# Variants of a nanobody designed against ALG13

The target is the UDP-N-acetylglucosamine transferase subunit ALG13 from Alphaproteobacteria.

Target sequence: MILLTVGTQLPFDRLVQIMDTIAPDLSETIFAQIGHGQYIPRNFEFCRMALPEELAEKFASASRIVSHAGTGSVLTARRYHKPIILFPRRASLGEHRNDHQLATCQQLDGAPGLSVAYDETELRDLLRTDLAAIATEPTSIGAGSKLGRGIANYIRRIDNDEH

Starting nanobody, numbered sequentially along the chain: EVQLLESGGGLVQPGGSLRLSCAASGFTVDDYLMSWVRQAPGKGPEWVSGIEGGSDNTYYARSVEGRFTISRDNSKNTLYLQMNSLRAEDTAVYYCAKNDDGFLFNDLDLFDHRGQGTLVTVSS

Backbone model:
């Protein structure tokens, strides 16, 4: 199962719509946390908000994660040793107050177990990739690893500099 | 700079009440999911309650539902936690935390920002 997450406050209907368009062509099911966007997906089940216990269950059962570029999603995917595809919000499209998610993606792109898609074509191409070949690196990539903590600290530093 | 400053903790007897405050600066609390997370001595952190930005939708851990109430005052940019019917197991440091993700977290390090915490002790 693919877990889709979109963050808490601002609509991310573009990502939800793209994933809804892609879903019929995938062999895996999707479960989505869609927040309070206006677009209602037709090809997968969803919730608007996940509690911590629900989050843990979804990450544990997921084969891979598709997400906005939020710190919590990145670190949680690494904690559960799940590959993640980031899709950043864009200020120019009214999706965020600034482009810090774009900057986060540019810094993290190419890290083990982490890919970035900037549009539907790239997201579709990444989703066709065989997940069996994606390294499930042991504890070295998890949220408690030096790399995982370094990524978290970097993301927090960028967020602080933008305020 | 984003800052969160918790206050209102103290010593209270079982069955008593306290109201915690979290004064925020550097951002608008109504724009974000805001949470209270607590950590008892020698234990891992536990998410307690959350309130969505832009709406009055609230969420509670099962351990506190019906006893605690989260609220927000947008004119003061301040988050509150009203704690009633307090129990000894509510003894903890309480943190307020800001989050951009659609998930609520137990781990404080998964939030974008958090305060330094305020100690609540429930003891006879």
């Amino acid at each position: 199962m693919i877990l889709l997450t979109v963050g808490t406050q601002l609509p991310f209907d573009r990502l939800v719509q793209i994933m809804d368009t892609i879903a019929p062509d995938l062999s895996e099911t999707i479960f989505a946390q869609i927040g309070h966007g206006q677009y209602i997906p037709r090809n997968f089940e969803f919730c608007r908000m996940a509690l911590p216990e629900e989050l843990a269950e979804k990450f544990a059962s997921a084969s891979r994660i598709v997400s906005h570029a939020g710190t919590g999603s990145v670190l949680t995917a690494r904690r559960y040793h799940k590959p993640i595809i980031l899709f950043p919000r864009r200020a120019s499209l009214g999706e965020h107050r600034n482009d810090h998610q774009l900057a986060t993606c540019q810094q993290l792109d190419g890290a083990p177990g982490l890919s970035v898609a900037y549009d539907e074509t790239e997201l579709r191409d990444l989703l066709r990739t065989d997940l069996a070949a994606i390294a499930t690196e042991p504890t070295s990539i998890g949220a408690g690893s030096k790399l995982g903590r370094g990524i978290a600290n970097y993301i927090r530093r960028i967020d602080n500099d933008e305020h | 700079e984003v800052q969160l400053l918790e206050s209102g903790g103290g010593l209270v007897q079982p069955g008593g009440s306290l109201r915690l405050s979290c004064a925020a600066s550097g951002f608008t609390v109504d724009d974000y999911l805001m949470s209270w997370v607590r950590q008892a001595p020698g234990k891992g952190p536990e998410w307690v309650s959350g309130i969505e930005g832009g709406s009055d939708n609230t969420y509670y851990a099962r351990s506190v539902e019906g006893r605690f109430t989260i609220s927000r005052d947008n004119s003061k940019n301040t988050l509150y936690l009203q704690m009633n019917s307090l129990r000894a197991e509510d003894t903890a440091v309480y943190y307020c935390a800001k989050n951009d993700d659609g998930f609520l977290f137990n781990d404080l390090d998964l939030f974008d920002h958090r305060g330094q915490g305020t100690l609540v002790t429930v003891s006879s």

All structures described here are predictions, and each outcome is computed from the predicted interface, not measured.

## 1. H113F

His113 in the binder's CDR3 hydrogen-bonds to target Asn160. The calculation is indifferent to H113F, so the starting design remains the running best. Phe113 rests against the same asparagine without bonding to it, which suggests that this polar link is dispensable.

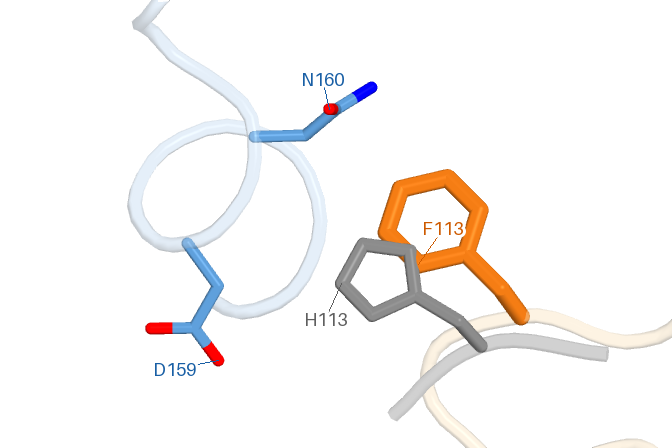
H113F beside target Asp159 and Asn160, with the old side chain in gray, the new one in orange and target residues in blue. Dashes in these pictures mark polar contacts in a single prediction; the text counts only contacts that most of the models share.

## 2. D31Y

D31Y replaces a CDR1 aspartate that lies against target Arg97 and forms a salt bridge with it. The variant is neither favored nor disfavored and is not kept. Tyr31 still contacts Arg97, and its backbone hydrogen-bonds to target Gln9. Either the salt bridge contributes little or the new contacts offset its loss.

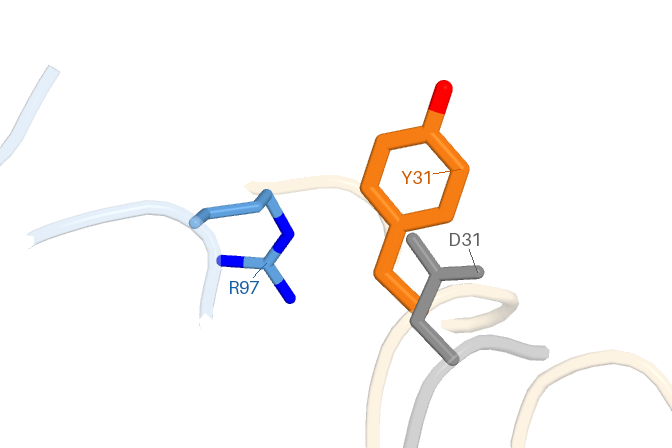
D31Y beside target Arg97.

## 3. L33S and D101N

L33S alters a CDR1 leucine that grazes target Thr8 and Gln9. D101N neutralizes a CDR3 aspartate that sits against target Gly70 and Gly72 and hydrogen-bonds to His68 and the backbone of Gly72 and Ser73. The calculation disfavors the pair, and both changes are dropped. The binder cannot be placed reliably, so its new contacts are unknown. Loss of the charge is a plausible cause, but neither change is tested alone.

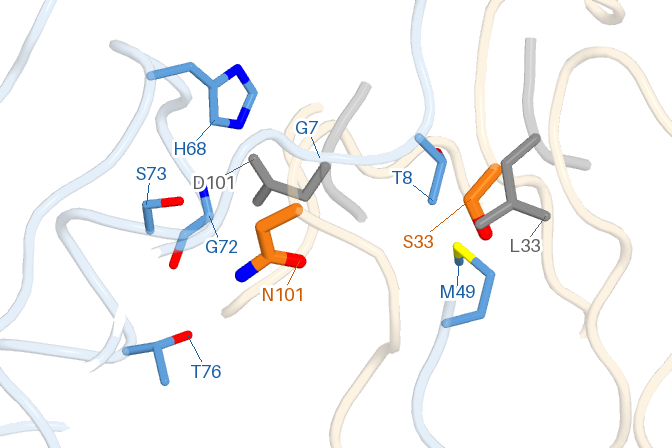
L33S and D101N with target Gly7, Thr8, Met49, His68, Gly72, Ser73 and Thr76.

## 4. G102V

Gly102 in CDR3 makes marginal contact with target Gly7 and Thr8. G102V is disfavored and set aside. The predicted complex is too uncertain to supply contacts, although the loop may need glycine's small size or backbone freedom here.

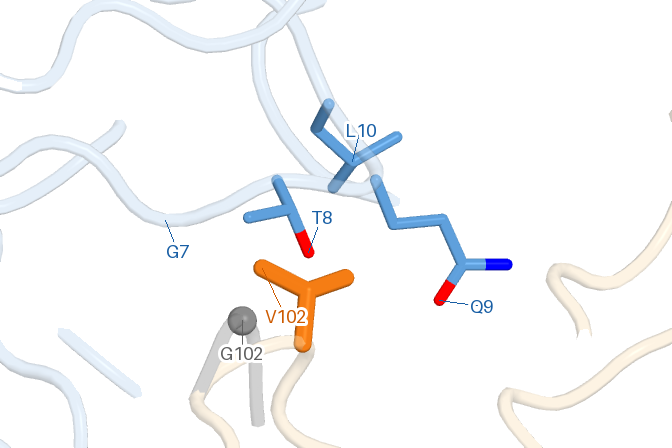
G102V near target Gly7, Thr8, Gln9 and Leu10, with the old binder laid onto the new pose.

## 5. G26A

G26A adds a methyl group to a CDR1 residue that only brushes target His163. The calculation shows no clear preference, and glycine stays. Ala26 has no consistent target contact, so the position is probably peripheral.

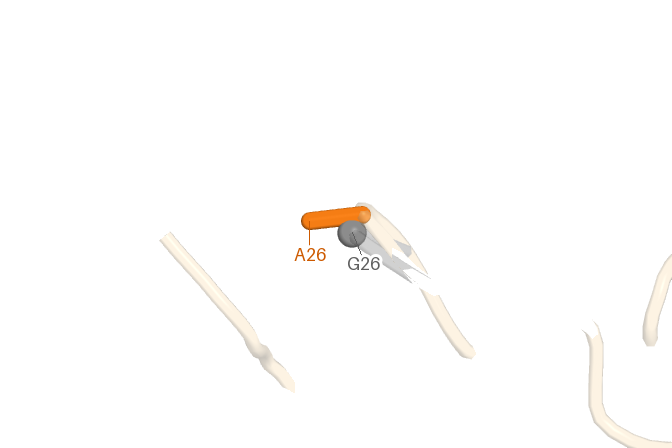
G26A with the old binder laid onto the new pose and no target residue close enough to draw.

## 6. F105L

Phe105 in CDR3 lies against target Leu55 and Gly72. F105L comes out about level with the running best and is not adopted. Leu105 scarcely reaches target Arg79, and binder Phe103 loses its contact with target Thr5. The contacts do not explain why this loss of packing is tolerated.

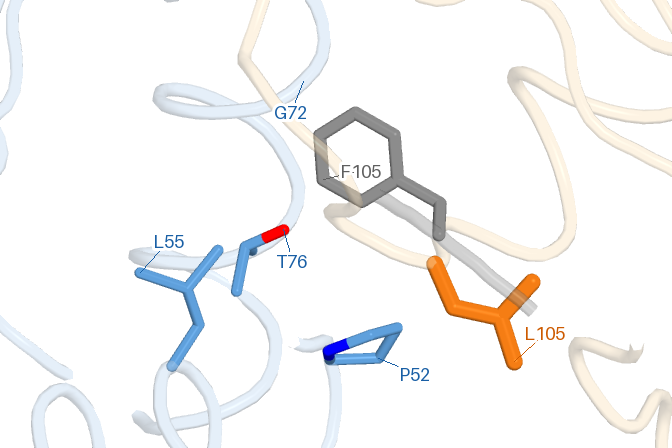
F105L with target Pro52, Leu55, Gly72 and Thr76.

## 7. L104F

L104F enlarges a CDR3 side chain that rests on target Pro52. The calculation favors this variant, which becomes the running best. Phe104 keeps Pro52 and also reaches target Met49 and Leu51, while binder Tyr32 gains contact with target Gln9. Broader coverage of a hydrophobic patch is the likely benefit in this background.

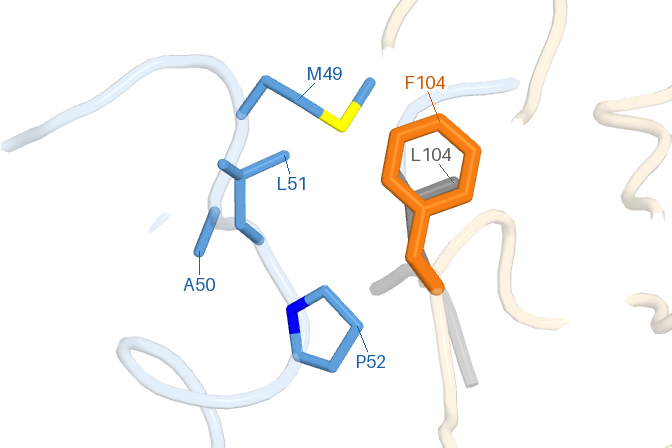
L104F with target Met49, Ala50, Leu51 and Pro52.

## 8. F105Q

F105Q puts a polar amide in place of the CDR3 ring that contacts target Leu55 and Gly72. It is disfavored by the calculation, so Phe105 stays. Gln105 hydrogen-bonds to target Thr76, but the ring's packing disappears, as does the bond from binder Asp101 to target His68. The new polar contact apparently cannot repay these losses.

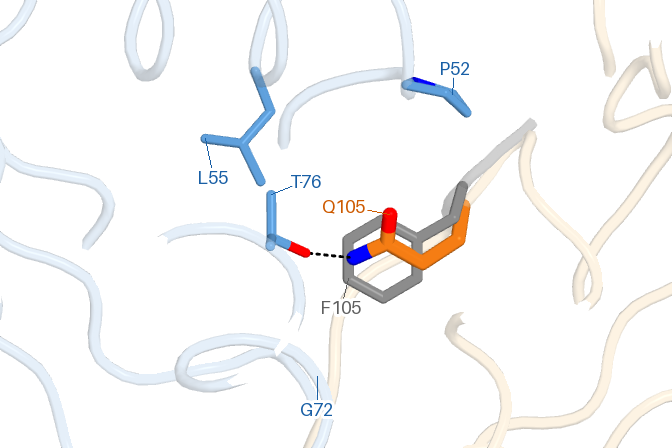
F105Q with target Pro52, Leu55, Gly72 and Thr76.

## 9. D101T

Asp101 in CDR3 hydrogen-bonds to target His68 and the backbone of Gly72 and Ser73. D101T is strongly disfavored and is discarded. Thr101 still touches Gly72 and Ser73 and gains a backbone bond to target Thr8, but the original hydrogen bonds are gone. Gly72 and Ser73 lie near the start of a helix, where exposed backbone NH groups often suit a carboxylate. A neutral hydroxyl is probably a poor substitute.

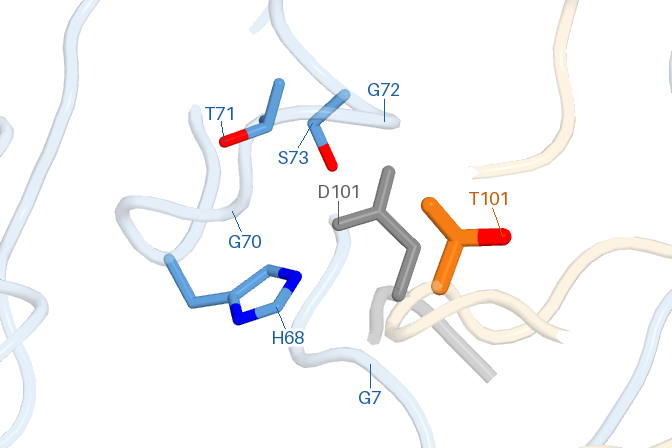
D101T with target Gly7, His68, Gly70, Thr71, Gly72 and Ser73.

## 10. F103Y and F105H

F103Y and F105H make two CDR3 rings more polar. Phe103 contacts target Thr5, Gln33 and Leu55, while Phe105 contacts Leu55 and Gly72. The calculation disfavors the combination, and neither change is kept. Tyr103 sits against target Gly7 and Leu55 and hydrogen-bonds to Ser73, whereas His105 only skims target Pro52 and Gly72. Poorer hydrophobic packing around Leu55 may be responsible, though the two effects cannot be separated.

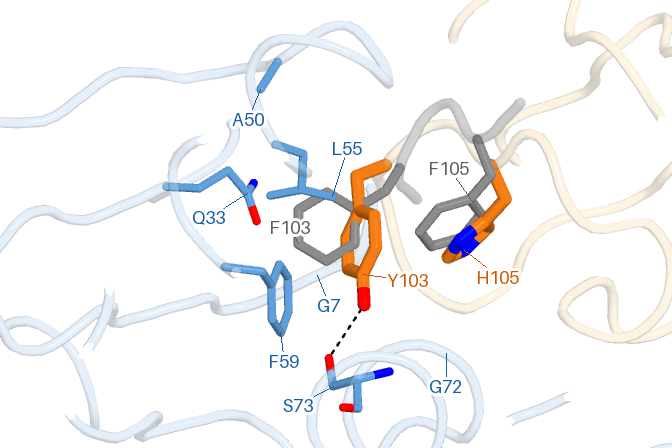
F103Y and F105H with target Gly7, Gln33, Ala50, Leu55, Phe59, Gly72 and Ser73.

## 11. D101L

D101L exchanges the CDR3 carboxylate bonded to target His68, Gly72 and Ser73 for a nonpolar group of similar shape. This change is disfavored, and the running best stands. Leu101 lies against Gly72 and Ser73 without hydrogen bonds, suggesting that filling the space is not enough. The contacts leave unclear why threonine costs more.

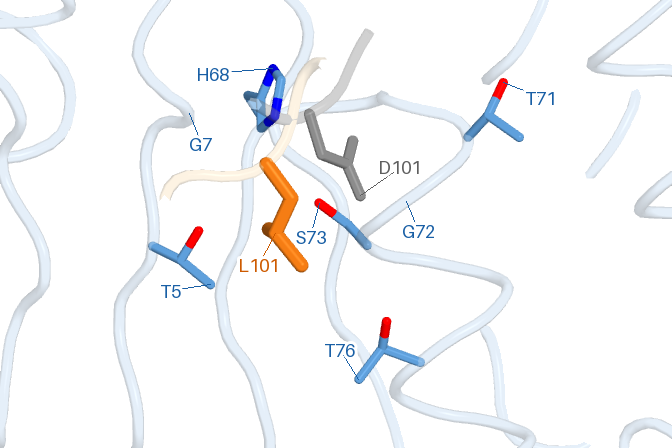
D101L with target Thr5, Gly7, His68, Thr71, Gly72, Ser73 and Thr76.

## 12. F103L

Phe103 in CDR3 meets target Thr5, Gln33 and Leu55. The calculation strongly favors F103L, which joins L104F in the running best. Leu103 keeps those partners and adds target Gly7. Binder Gly102 gains a backbone-to-backbone hydrogen bond with target Thr8, and binder Asp101 now bonds to target His68 through its backbone instead of its side chain. The smaller leucine may let the loop settle more closely against the target.

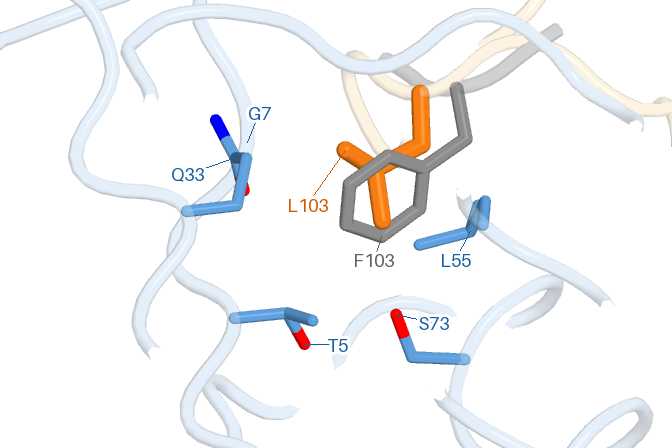
F103L with target Thr5, Gly7, Gln33, Leu55 and Ser73.

## 13. D31I

In the running best, Asp31 of CDR1 touches target Arg97 and forms a backbone hydrogen bond with it. D31I makes no appreciable difference to the calculation and is not carried forward. Ile31 keeps the contact without the bond, and binder Asp112 gains a hydrogen bond to target Thr71. As with tyrosine, the result suggests that position 31 needs no charge.

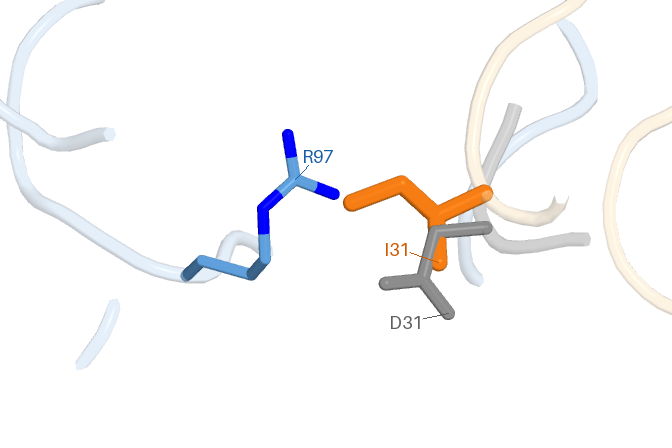
D31I beside target Arg97.

## 14. F104L and F111Y

F104L restores leucine where Phe104 contacts target Met49 and Pro52. F111Y, also in CDR3, adds a hydroxyl to a ring that grazes target Arg156. Together they are favored by the calculation, and both enter the running best. Leu104 retains Met49 and Pro52, and Tyr111 remains marginal. Elsewhere, binder Asp101 regains its side-chain bond to target His68, while binder Glu52 and His113 gain contacts with target Thr8 and Arg156, respectively. The benefit may be indirect and cannot be assigned to either change alone.

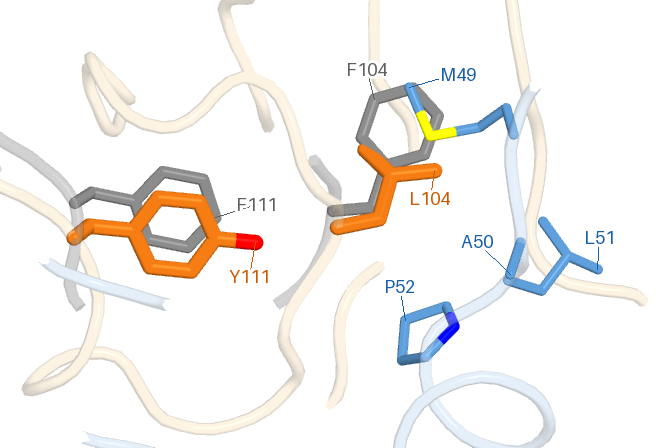
F104L and F111Y with target Met49, Ala50, Leu51 and Pro52.

## 15. F105L

F105L again removes the CDR3 ring from target Leu55 and Gly72, now in a binder carrying Leu103 and Tyr111. Here the calculation disfavors it, and phenylalanine is retained. Leu105 makes only glancing contact with target Pro52, Leu55 and Thr76, and binder Asp101 loses its backbone bond to target His68. Since the same change is neutral in variant 6, the ring's value seems to depend on the surrounding loop.

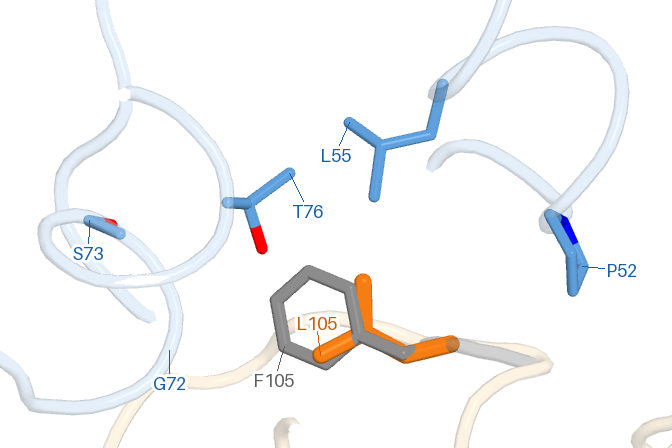
F105L with target Pro52, Leu55, Gly72, Ser73 and Thr76.

## 16. F105T

F105T places a short, polar side chain where binder Phe105 spans target Leu55 and Gly72. The variant is heavily disfavored and is dropped. Thr105 only brushes target Pro52, and the hydrogen bond from binder Tyr59 to target His36 is lost. Threonine is probably too short to bridge the two target helices that the ring touches.

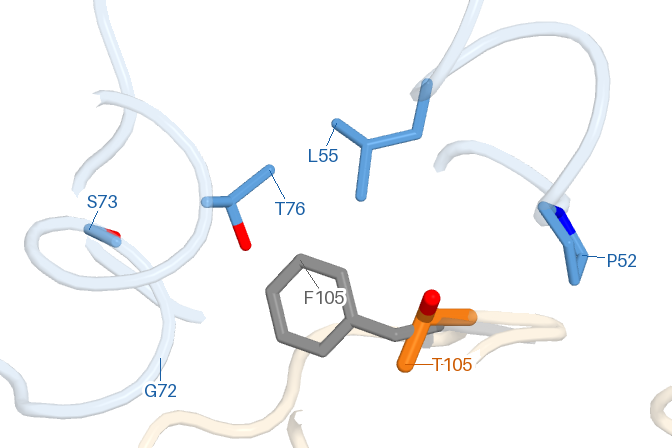
F105T with target Pro52, Leu55, Gly72, Ser73 and Thr76.

## 17. D100P

Asp100 in CDR3 sits near the like charge of target Asp159. D100P is disfavored by the calculation, so aspartate stays. Pro100 removes that charge pairing and lightly touches target Gly72, but neighboring binder Asp101 loses its backbone bond to target His68. Proline's rigid backbone may distort the loop enough to outweigh any electrostatic relief.

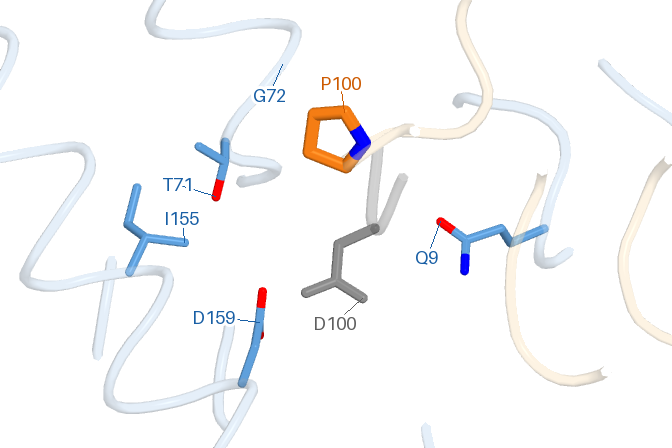
D100P with target Gln9, Thr71, Gly72, Ile155 and Asp159.

## 18. G102H

G102H adds a side chain to the CDR3 glycine whose backbone now hydrogen-bonds to target Thr8. The calculation disfavors the change, leaving the running best as it is. His102 keeps the bonds to Thr8 and adds contact with target Gln9, so the contacts do not account for the result. Together with G102V, it suggests crowding or backbone strain.

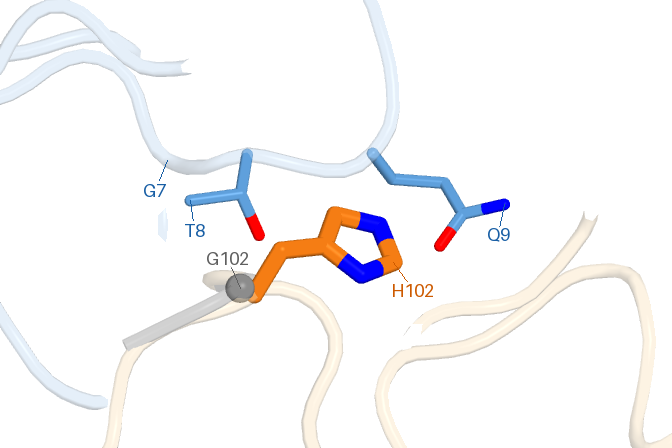
G102H with target Gly7, Thr8 and Gln9.

## The overall best design

Variant 14 is the overall best, and the calculation strongly favors it over the start. Because position 104 returns to leucine, its net changes are F103L and F111Y.

Final sequence: EVQLLESGGGLVQPGGSLRLSCAASGFTVDDYLMSWVRQAPGKGPEWVSGIEGGSDNTYYARSVEGRFTISRDNSKNTLYLQMNSLRAEDTAVYYCAKNDDGLLFNDLDLYDHRGQGTLVTVSS

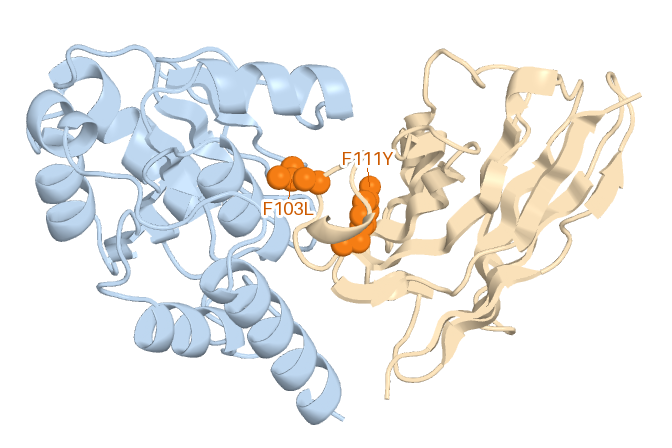
The whole final complex, with the target in pale blue, the binder in pale orange and the side chains that differ from the start as orange spheres.

## What this target wants from a binder

The predictions favor an interface centered on binder positions 101 to 105. Aspartate is preferred at 101, where it hydrogen-bonds to target His68 and the helix backbone at Gly72 and Ser73. Glycine is preferred at 102, with its backbone bonded to target Thr8.

Hydrophobic side chains of the appropriate size follow. Leucine is strongly favored over phenylalanine at 103, against target Thr5, Gly7, Gln33 and Leu55. At 104, either residue covers target Met49 and Pro52: phenylalanine is favored alongside Phe103, while the best design has leucine. At 105, phenylalanine spans target Leu55 and Gly72, and no tested replacement improves on it.

Around this core, the modelled binder sets Trp47 against target Leu51 and Pro52, and hydrogen-bonds to target His36 through CDR2 Glu52, Asn57 and Tyr59. Binder Lys98 and Asp107 form salt bridges with target Asp159 and Arg79, respectively. No variant tests these supporting residues. Binder positions 26, 31 and 113 tolerate the replacements tried, with no predicted gain.

The predictions argue against proline at 100, removing the carboxylate at 101, adding bulk at 102 and placing small or polar side chains at 105. They also show that a change tolerated in one version of the loop can be disfavored in another.